# Binder swaps against a willow KIB1-4 beta-propeller

The target is the KIB1-4 beta-propeller domain-containing protein from Salix, possibly a single domain of it.

Target sequence: MACLLQGEHGQSQTHIPEMQDMQIATCSHGWLVLVHNNRDDCFLLNPISMQKIQLPPRKPIPFNCCFLTLPPDDPNCIIVFFGIIGNHLHYFMFCKPGDIAWTKHDLELPIAEDVGVADTLECVGPCNGEVYMFTFFGKLLPVKISNSGIAF

Starting minibinder: MSVYSSKSAKIAFKEAKGRIVELYDSGKYKEAERVAKIVMKVLEDKIELLTELVDGFENKEYVEALIKLYKENLKELEKYYKKNLIDGKAKRKN

The predicted pose of the binder on its target:
Amino acid sequence: MACLLQGEHGQSQTHIPEMQDMQIATCSHGWLVLVHNNRDDCFLLNPISMQKIQLPPRKPIPFNCCFLTLPPDDPNCIIVFFGIIGNHLHYFMFCKPGDIAWTKHDLELPIAEDVGVADTLECVGPCNGEVYMFTFFGKLLPVKISNSGIAF
Amino acid sequence: MSVYSSKSAKIAFKEAKGRIVELYDSGKYKEAERVAKIVMKVLEDKIELLTELVDGFENKEYVEALIKLYKENLKELEKYYKKNLIDGKAKRKN
Repeated sequence: MACLLQGEHGQSQTHIPEMQDMQIATCSHGWLVLVHNNRDDCFLLNPISMQKIQLPPRKPIPFNCCFLTLPPDDPNCIIVFFGIIGNHLHYFMFCKPGDIAWTKHDLELPIAEDVGVADTLECVGPCNGEVYMFTFFGKLLPVKISNSGIAF
Repeated sequence: MSVYSSKSAKIAFKEAKGRIVELYDSGKYKEAERVAKIVMKVLEDKIELLTELVDGFENKEYVEALIKLYKENLKELEKYYKKNLIDGKAKRKN
């Protein structure tokens, strides 16, 4: 398993009911983000403590990456999904622990005029306390994610 | 065990290379060469920066996969550039 926080170290672990029919979207800050394959159930699971934090219902749309900006006990923690619909419609879907709904922002990037193709957004995720994103033709930018969206 | 996907990076290169090929097939050789140089520079810069930062990323495996993908894309584009935009230019001038 890619999560290195010893989440699989339950003693006589034969079944984890909380993970039934769930996909691990990521392991971030020591917590698993779990999404359902076909339903809107979504939650955080600490694989060491088995503590569960319920997240708002999340429509099971495809995503490219998922992360937490901070540990979930931090009041500024944001859980983020990033995805691309088709080739050029980028979306971010995020919430804080305790929110009742996800906030979704869609973004379409302009054509890079000196090349003649639309730009694309790549979400690389957390690095040393900042979240990194870039467009293919642009520069790597640390970004700030908040209730009002993503700021550079 | 993260569900990170390089779909964005694959789309970006496929479309950028497709534009270069389109320009070349239309006989716009100078413009194809200019765009190819831009794209190769973009890939080089991303490889350099991500390699510098890789150990700090939470999902290091994804970043390593992304660096590998950009290196493969760069190699593919360099091969196309040499074959068609450099060596092909010499043949067209004959």

All structures and outcomes here come from prediction, and none from measurement.

## The N-terminal loop and helix 1

Trial 1 makes the binder swaps Y4F, A9E, V39T and V42I. Loop residue Y4 lies against target C65 and C66, A9 hydrogen-bonds through its backbone to target E122, and V39 and V42 cover target F136. The complex is predicted to be far looser than with the incumbent, the best design so far. F4 has no lasting contact, and E9 loses the backbone bond. Placing an acid beside target E122 may be part of the cost.

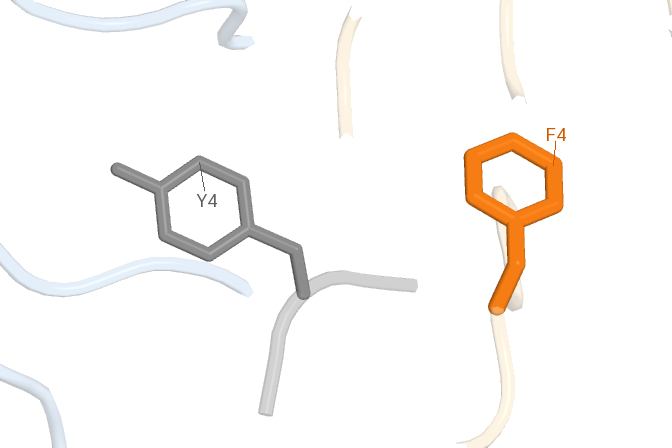
Y4F, with the old binder overlaid on the new pose and no target residue near enough to draw; in close-ups, old side chains are gray, new ones orange and target residues blue. Throughout, dashed lines are the polar contacts of just the one model drawn; the text goes by what most predictions agree on, which may be fewer bonds.

Trial 2 combines A12K, E15K and F57H. On helix 1, A12 touches target T120 and F136 and E15 hydrogen-bonds to target H88, while loop residue F57 spans target V124, G125, C127 and Y132. Predicted verdict: much worsened. K12 gains a bond to target A118, but K15 loses target H88 and H57 keeps only target V124. Polar histidine probably covers this greasy patch poorly.

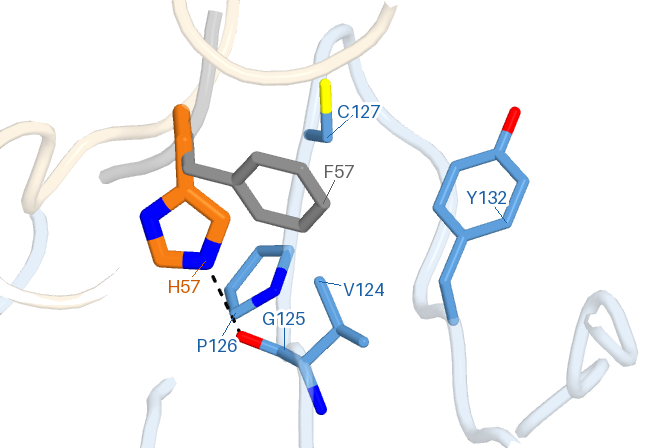
F57H with target V124, G125, P126, C127 and Y132.

## Helix 2 and the loop beyond it

Trial 3 brings K46R, F57I and V63L. K46, on helix 2, lies along target F134 and F136 and hydrogen-bonds to the backbone of target T135, F136 and G138. F57 covers its patch, and V63 grazes target V124. These swaps are expected to make the design bind worse. R46 retains the bonds but stops packing on target F136, and I57 loses target G125 and Y132. L63's closer contact apparently cannot compensate.

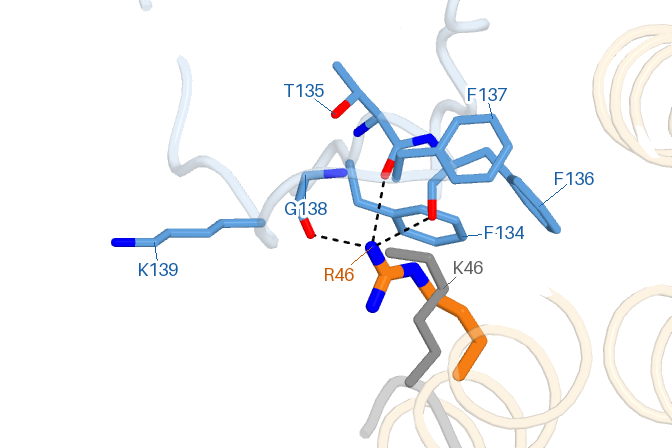
K46R with target F134 through K139.

Trial 4 introduces S5G, E15Q, K46E and L50A. S5 pairs backbones with target N64, E15 bonds to target H88, and K46 and L50 both touch target F134. The complex is likely far looser, and no reliable pose emerges. K46E is a suspect, since backbone carbonyls welcome lysine's ammonium group but repel a carboxylate.

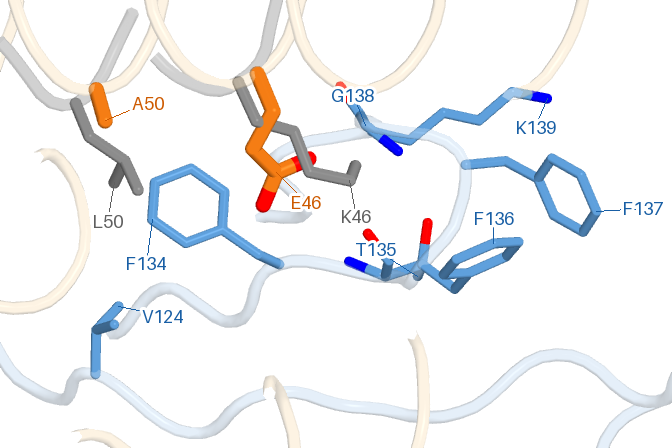
K46E and L50A with target V124 and F134 through K139.

Trial 5 applies E15S, R34Q and L53W. E15 bonds to target H88, R34 bonds to the backbone of target D114, and L53 skims target C127 and L140. Computed verdict: about steady. Both bonds vanish, while W53 settles on target Y132 and L140. Either those bonds matter little or the new packing offsets them. The incumbent stays.

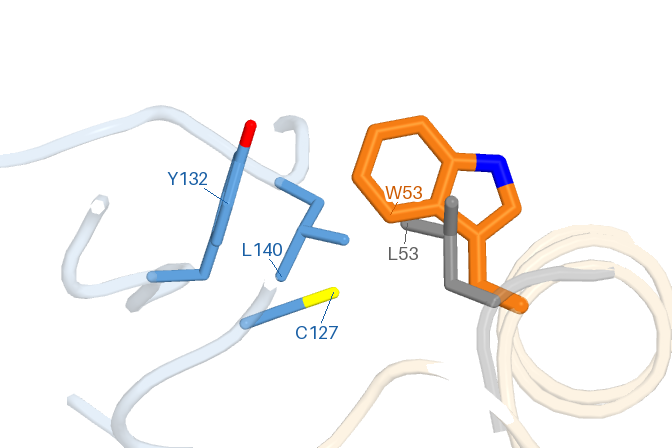
L53W with target C127, Y132 and L140.

Trial 6 tests I11P, V42L, K46E and F57Y. I11 touches target N87, V42 meets target F136 and F137, and K46 and F57 hold the sites described above. The swaps are predicted to make binding far worse, with no trustworthy pose. Proline may disrupt helix 1, and the ammonium group at 46 is again missing, so Y57 cannot be judged separately.

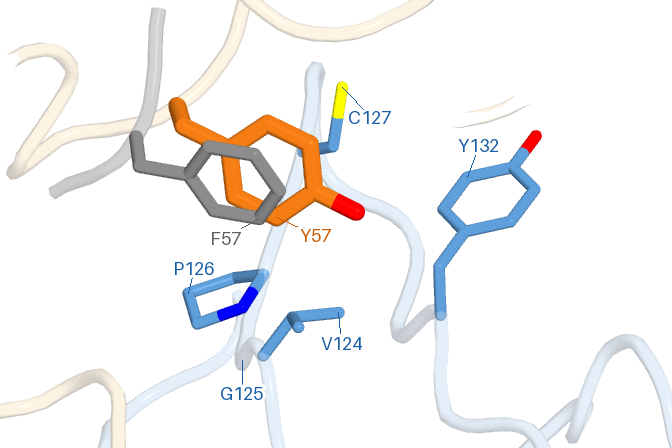
F57Y with target V124 through C127 and Y132.

## Contacts across the three helices

Trial 7 makes S8N, L53F and Y62F. S8 bonds to the backbone of target L121, L53 skims target C127 and L140, and Y62, on helix 3, bonds to target E122. The complex is likely about as tight as the incumbent's, and the swaps are dropped. N8 keeps its bond and adds one to target N64, F53 finds no stable partner, and F62 lacks the hydroxyl for bonding. Gains and losses may cancel.

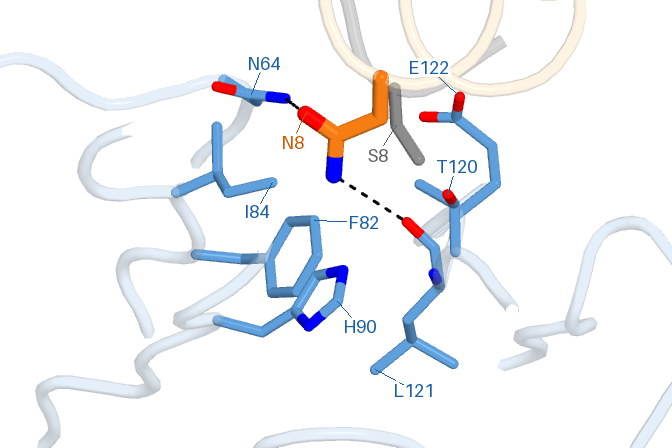
S8N with target N64, I84, T120, L121 and E122.

Trial 8 joins A16G, K46V and L66P. A16 brushes target F137, K46 bonds to the backbone around target F136, and L66 rests on target E122. Predicted verdict: much worsened. The binder has no dependable pose. Valine cannot supply lysine's side-chain bonds, and glycine and proline may destabilize their helices.

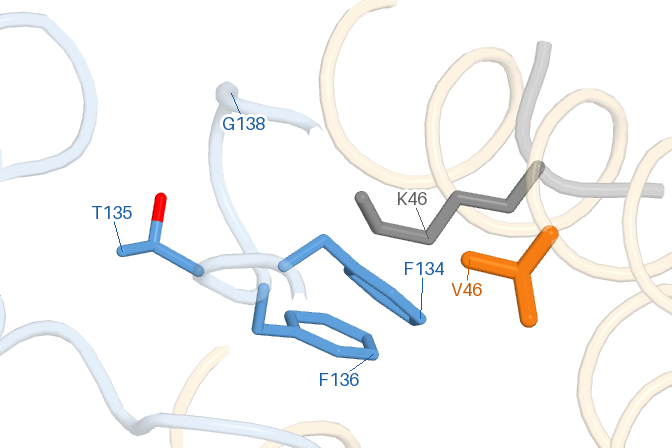
K46V with target F134, T135, F136 and G138.

Trial 9 carries K7I, S26N, V42A and K91L. K7 bonds to the backbone of target G86, V42 touches target F136 and F137, and S26 and K91 have no regular partners. The design is expected to bind about as before, so the incumbent remains. I7 loses the bond and A42 only grazes the rings, while S6 gains a bond to target E122. Neither old contact seems indispensable.

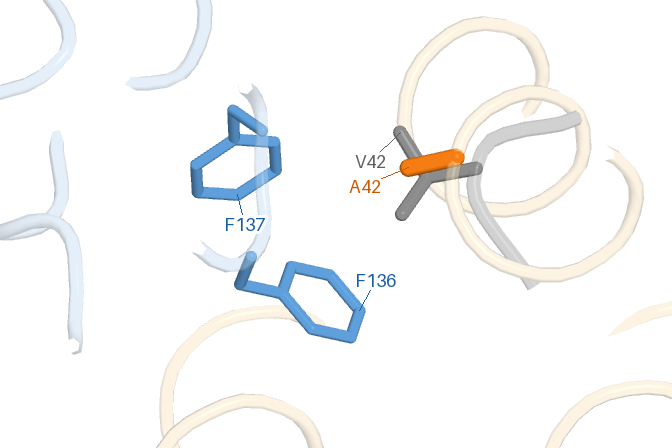
V42A with target F136 and F137.

Trial 10 makes A12G, L53M and Y70F. A12 touches target T120 and F136, L53 skims target C127 and L140, and Y70 lies on target F134. The complex is likely tighter, and this design becomes the incumbent. M53 reaches target Y132 and L140, F70 keeps target F134, and S8 gains backbone bonds to target T120 and E122. Glycine may let helix 1 sit closer. W53 made similar contacts without a net gain, so methionine cannot simply take the credit.

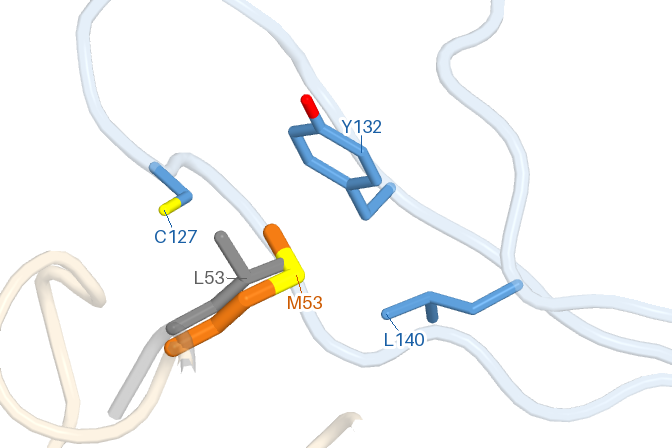
L53M with target C127, Y132 and L140.

Trial 11 applies K46W, M53F, G56H and E58L. K46 holds the backbone around target F136, M53 touches target Y132 and L140, and G56 brushes target P126 to N128. Loop residue E58 bonds to target S28, H29 and P126. Modelled verdict: much worsened, with no credible pose. Removing polar anchors at both 46 and 58 is a plausible cause.

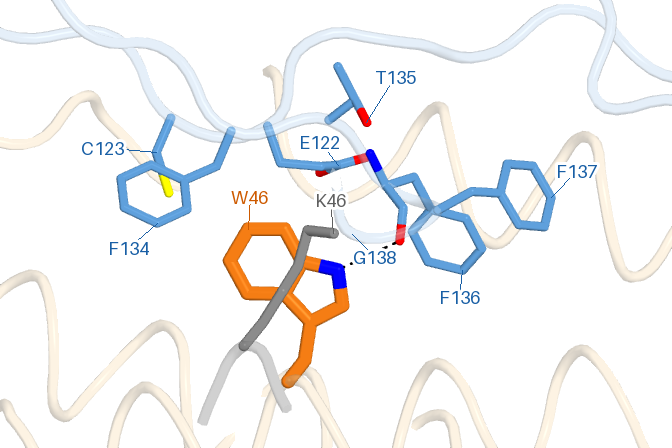
K46W with target E122, C123 and F134 through G138.

## Helix 1 and its neighbours

Trial 12 introduces S8D, I11F, L49M and F70V. S8 bonds along target T120 to E122, I11 touches target I84, N87 and T120, L49 meets target L140, and F70 meets target F134. The swaps are predicted to make binding far worse. D8 loses its bonds, F11 turns up at target E122 and F134, and V70 loses contact. The helix appears displaced, perhaps because target E122 repels aspartate.

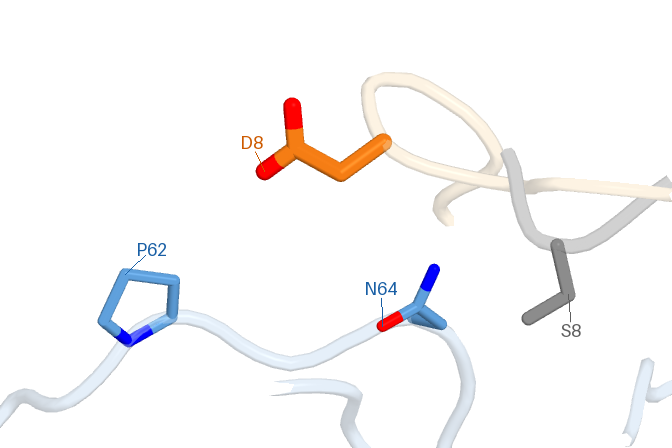
S8D with target P62 and N64, the old binder overlaid on the new pose.

Trial 13 combines S8V, A9D and K46I. S8 and A9 both bond through their backbones to target E122, and K46 bonds around target F136. The complex is likely far looser. All these bonds disappear, although I46 still lies on target F134 and F136. Hydrophobic contact alone seems insufficient there, and another acid at 9 accompanies a loss.

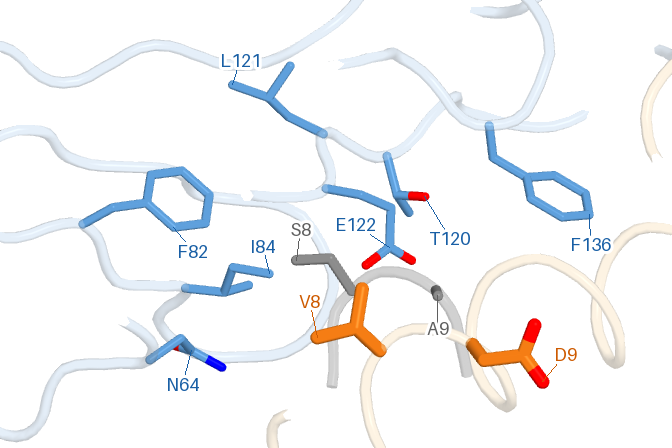
S8V and A9D with target N64, I84, T120, L121, E122 and F136.

Trial 14 brings M1Q, S8G, R19K and L49V. M1 grazes target I24, S8 bonds along target T120 to E122, R19 touches target V115 and V117, and L49 meets target L140. Predicted verdict: improved, and this design becomes the incumbent. G8 preserves the backbone bonds, K19 keeps target V117, and V49 keeps target L140, now joined by L50. K7 gains bonds to the backbone of target I84 and G86. Glycine may ease the fit, though no swap is isolated.

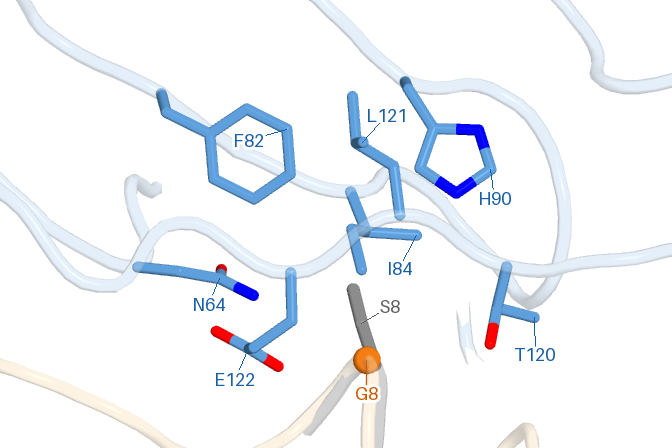
S8G with target N64, I84, T120, L121 and E122.

Trial 15 tests Q1L, G8V and E58D. Q1 grazes target I24 and C27, G8 bonds to target T120 and E122, and E58 bonds to target S28, H29 and P126. The design is expected to bind far worse. V8 gains packing but loses the backbone bonds, suggesting that its branched side chain holds the helix away. D58 keeps target P126 but seems too short for target S28 and H29.

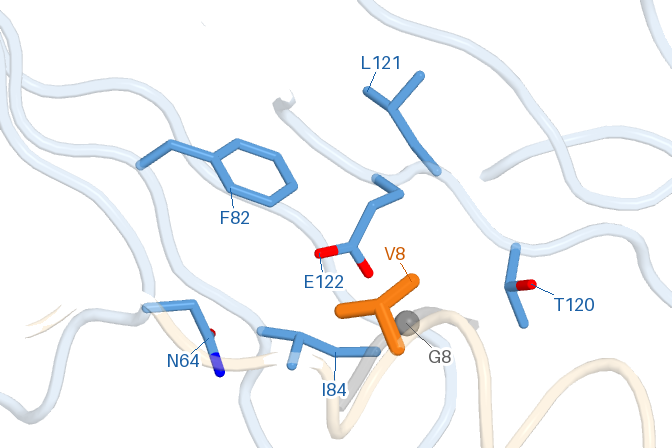
G8V with target N64, F82, I84, T120, L121 and E122.

Trial 16 makes Q1V, A16L, G56P and V63E. A16 rests on target F137, while Q1, G56 and V63 only brush the target. The complex is likely far looser. L16 adds target V117 and F136, but E63 loses contact and Y4 releases target C66. The contacts do not single out a cause, though proline may strain the end of helix 2.

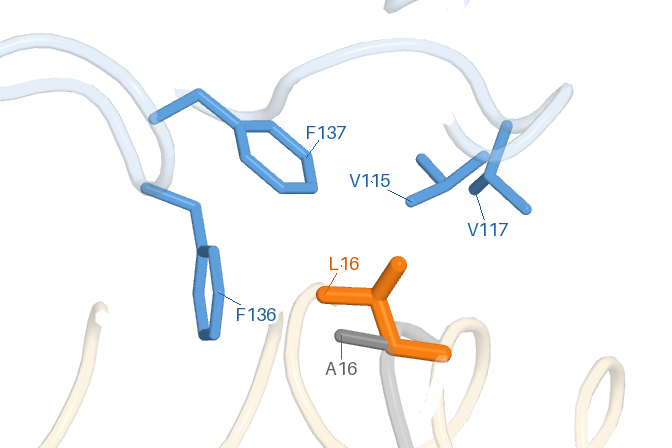
A16L with target V115, V117, F136 and F137.

## What the target wants

The best design comes from trial 14. It carries M1Q, S8G, A12G, R19K, L49V, L53M and Y70F, and is predicted to bind better than the start, with a confidently modelled interface.

Final binder: QSVYSSKGAKIGFKEAKGKIVELYDSGKYKEAERVAKIVMKVLEDKIEVLTEMVDGFENKEYVEALIKLFKENLKELEKYYKKNLIDGKAKRKN

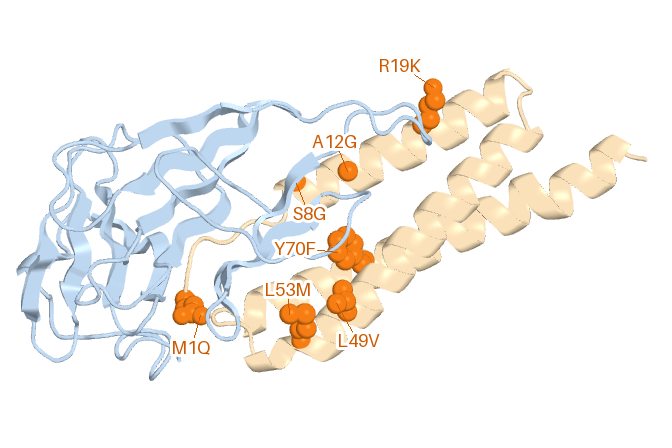
The final complex, with the target pale blue, the binder pale orange and side chains changed from the start as orange spheres.

Because swaps come in groups, these preferences are inferences. The predictions favor lysine at binder position 46, with its chain against target F134 and F136 and its tip bonding to the backbone. Every design replacing it falls behind, even with arginine. They also favor F57 on the patch between target V124 and Y132, E58 reaching target S28 and H29, and Y4 against target C65 and C66.

On helix 1, they favor glycine at 8 and 12 and alanine at 9, with backbone bonds to target T120 and E122. Serine and asparagine also appear acceptable at 8. Hydrophobic binder residues complete the interface: V39, V42 and L43 on target F136, V49, L50 and M53 on target L140, and F70 on target F134. Positions 7, 15, 34 and 42 look more forgiving.

The predictions argue against acids at 8, 9 or 46, valine at 8, prolines within helices, and trading anchoring hydrogen bonds for extra bulk.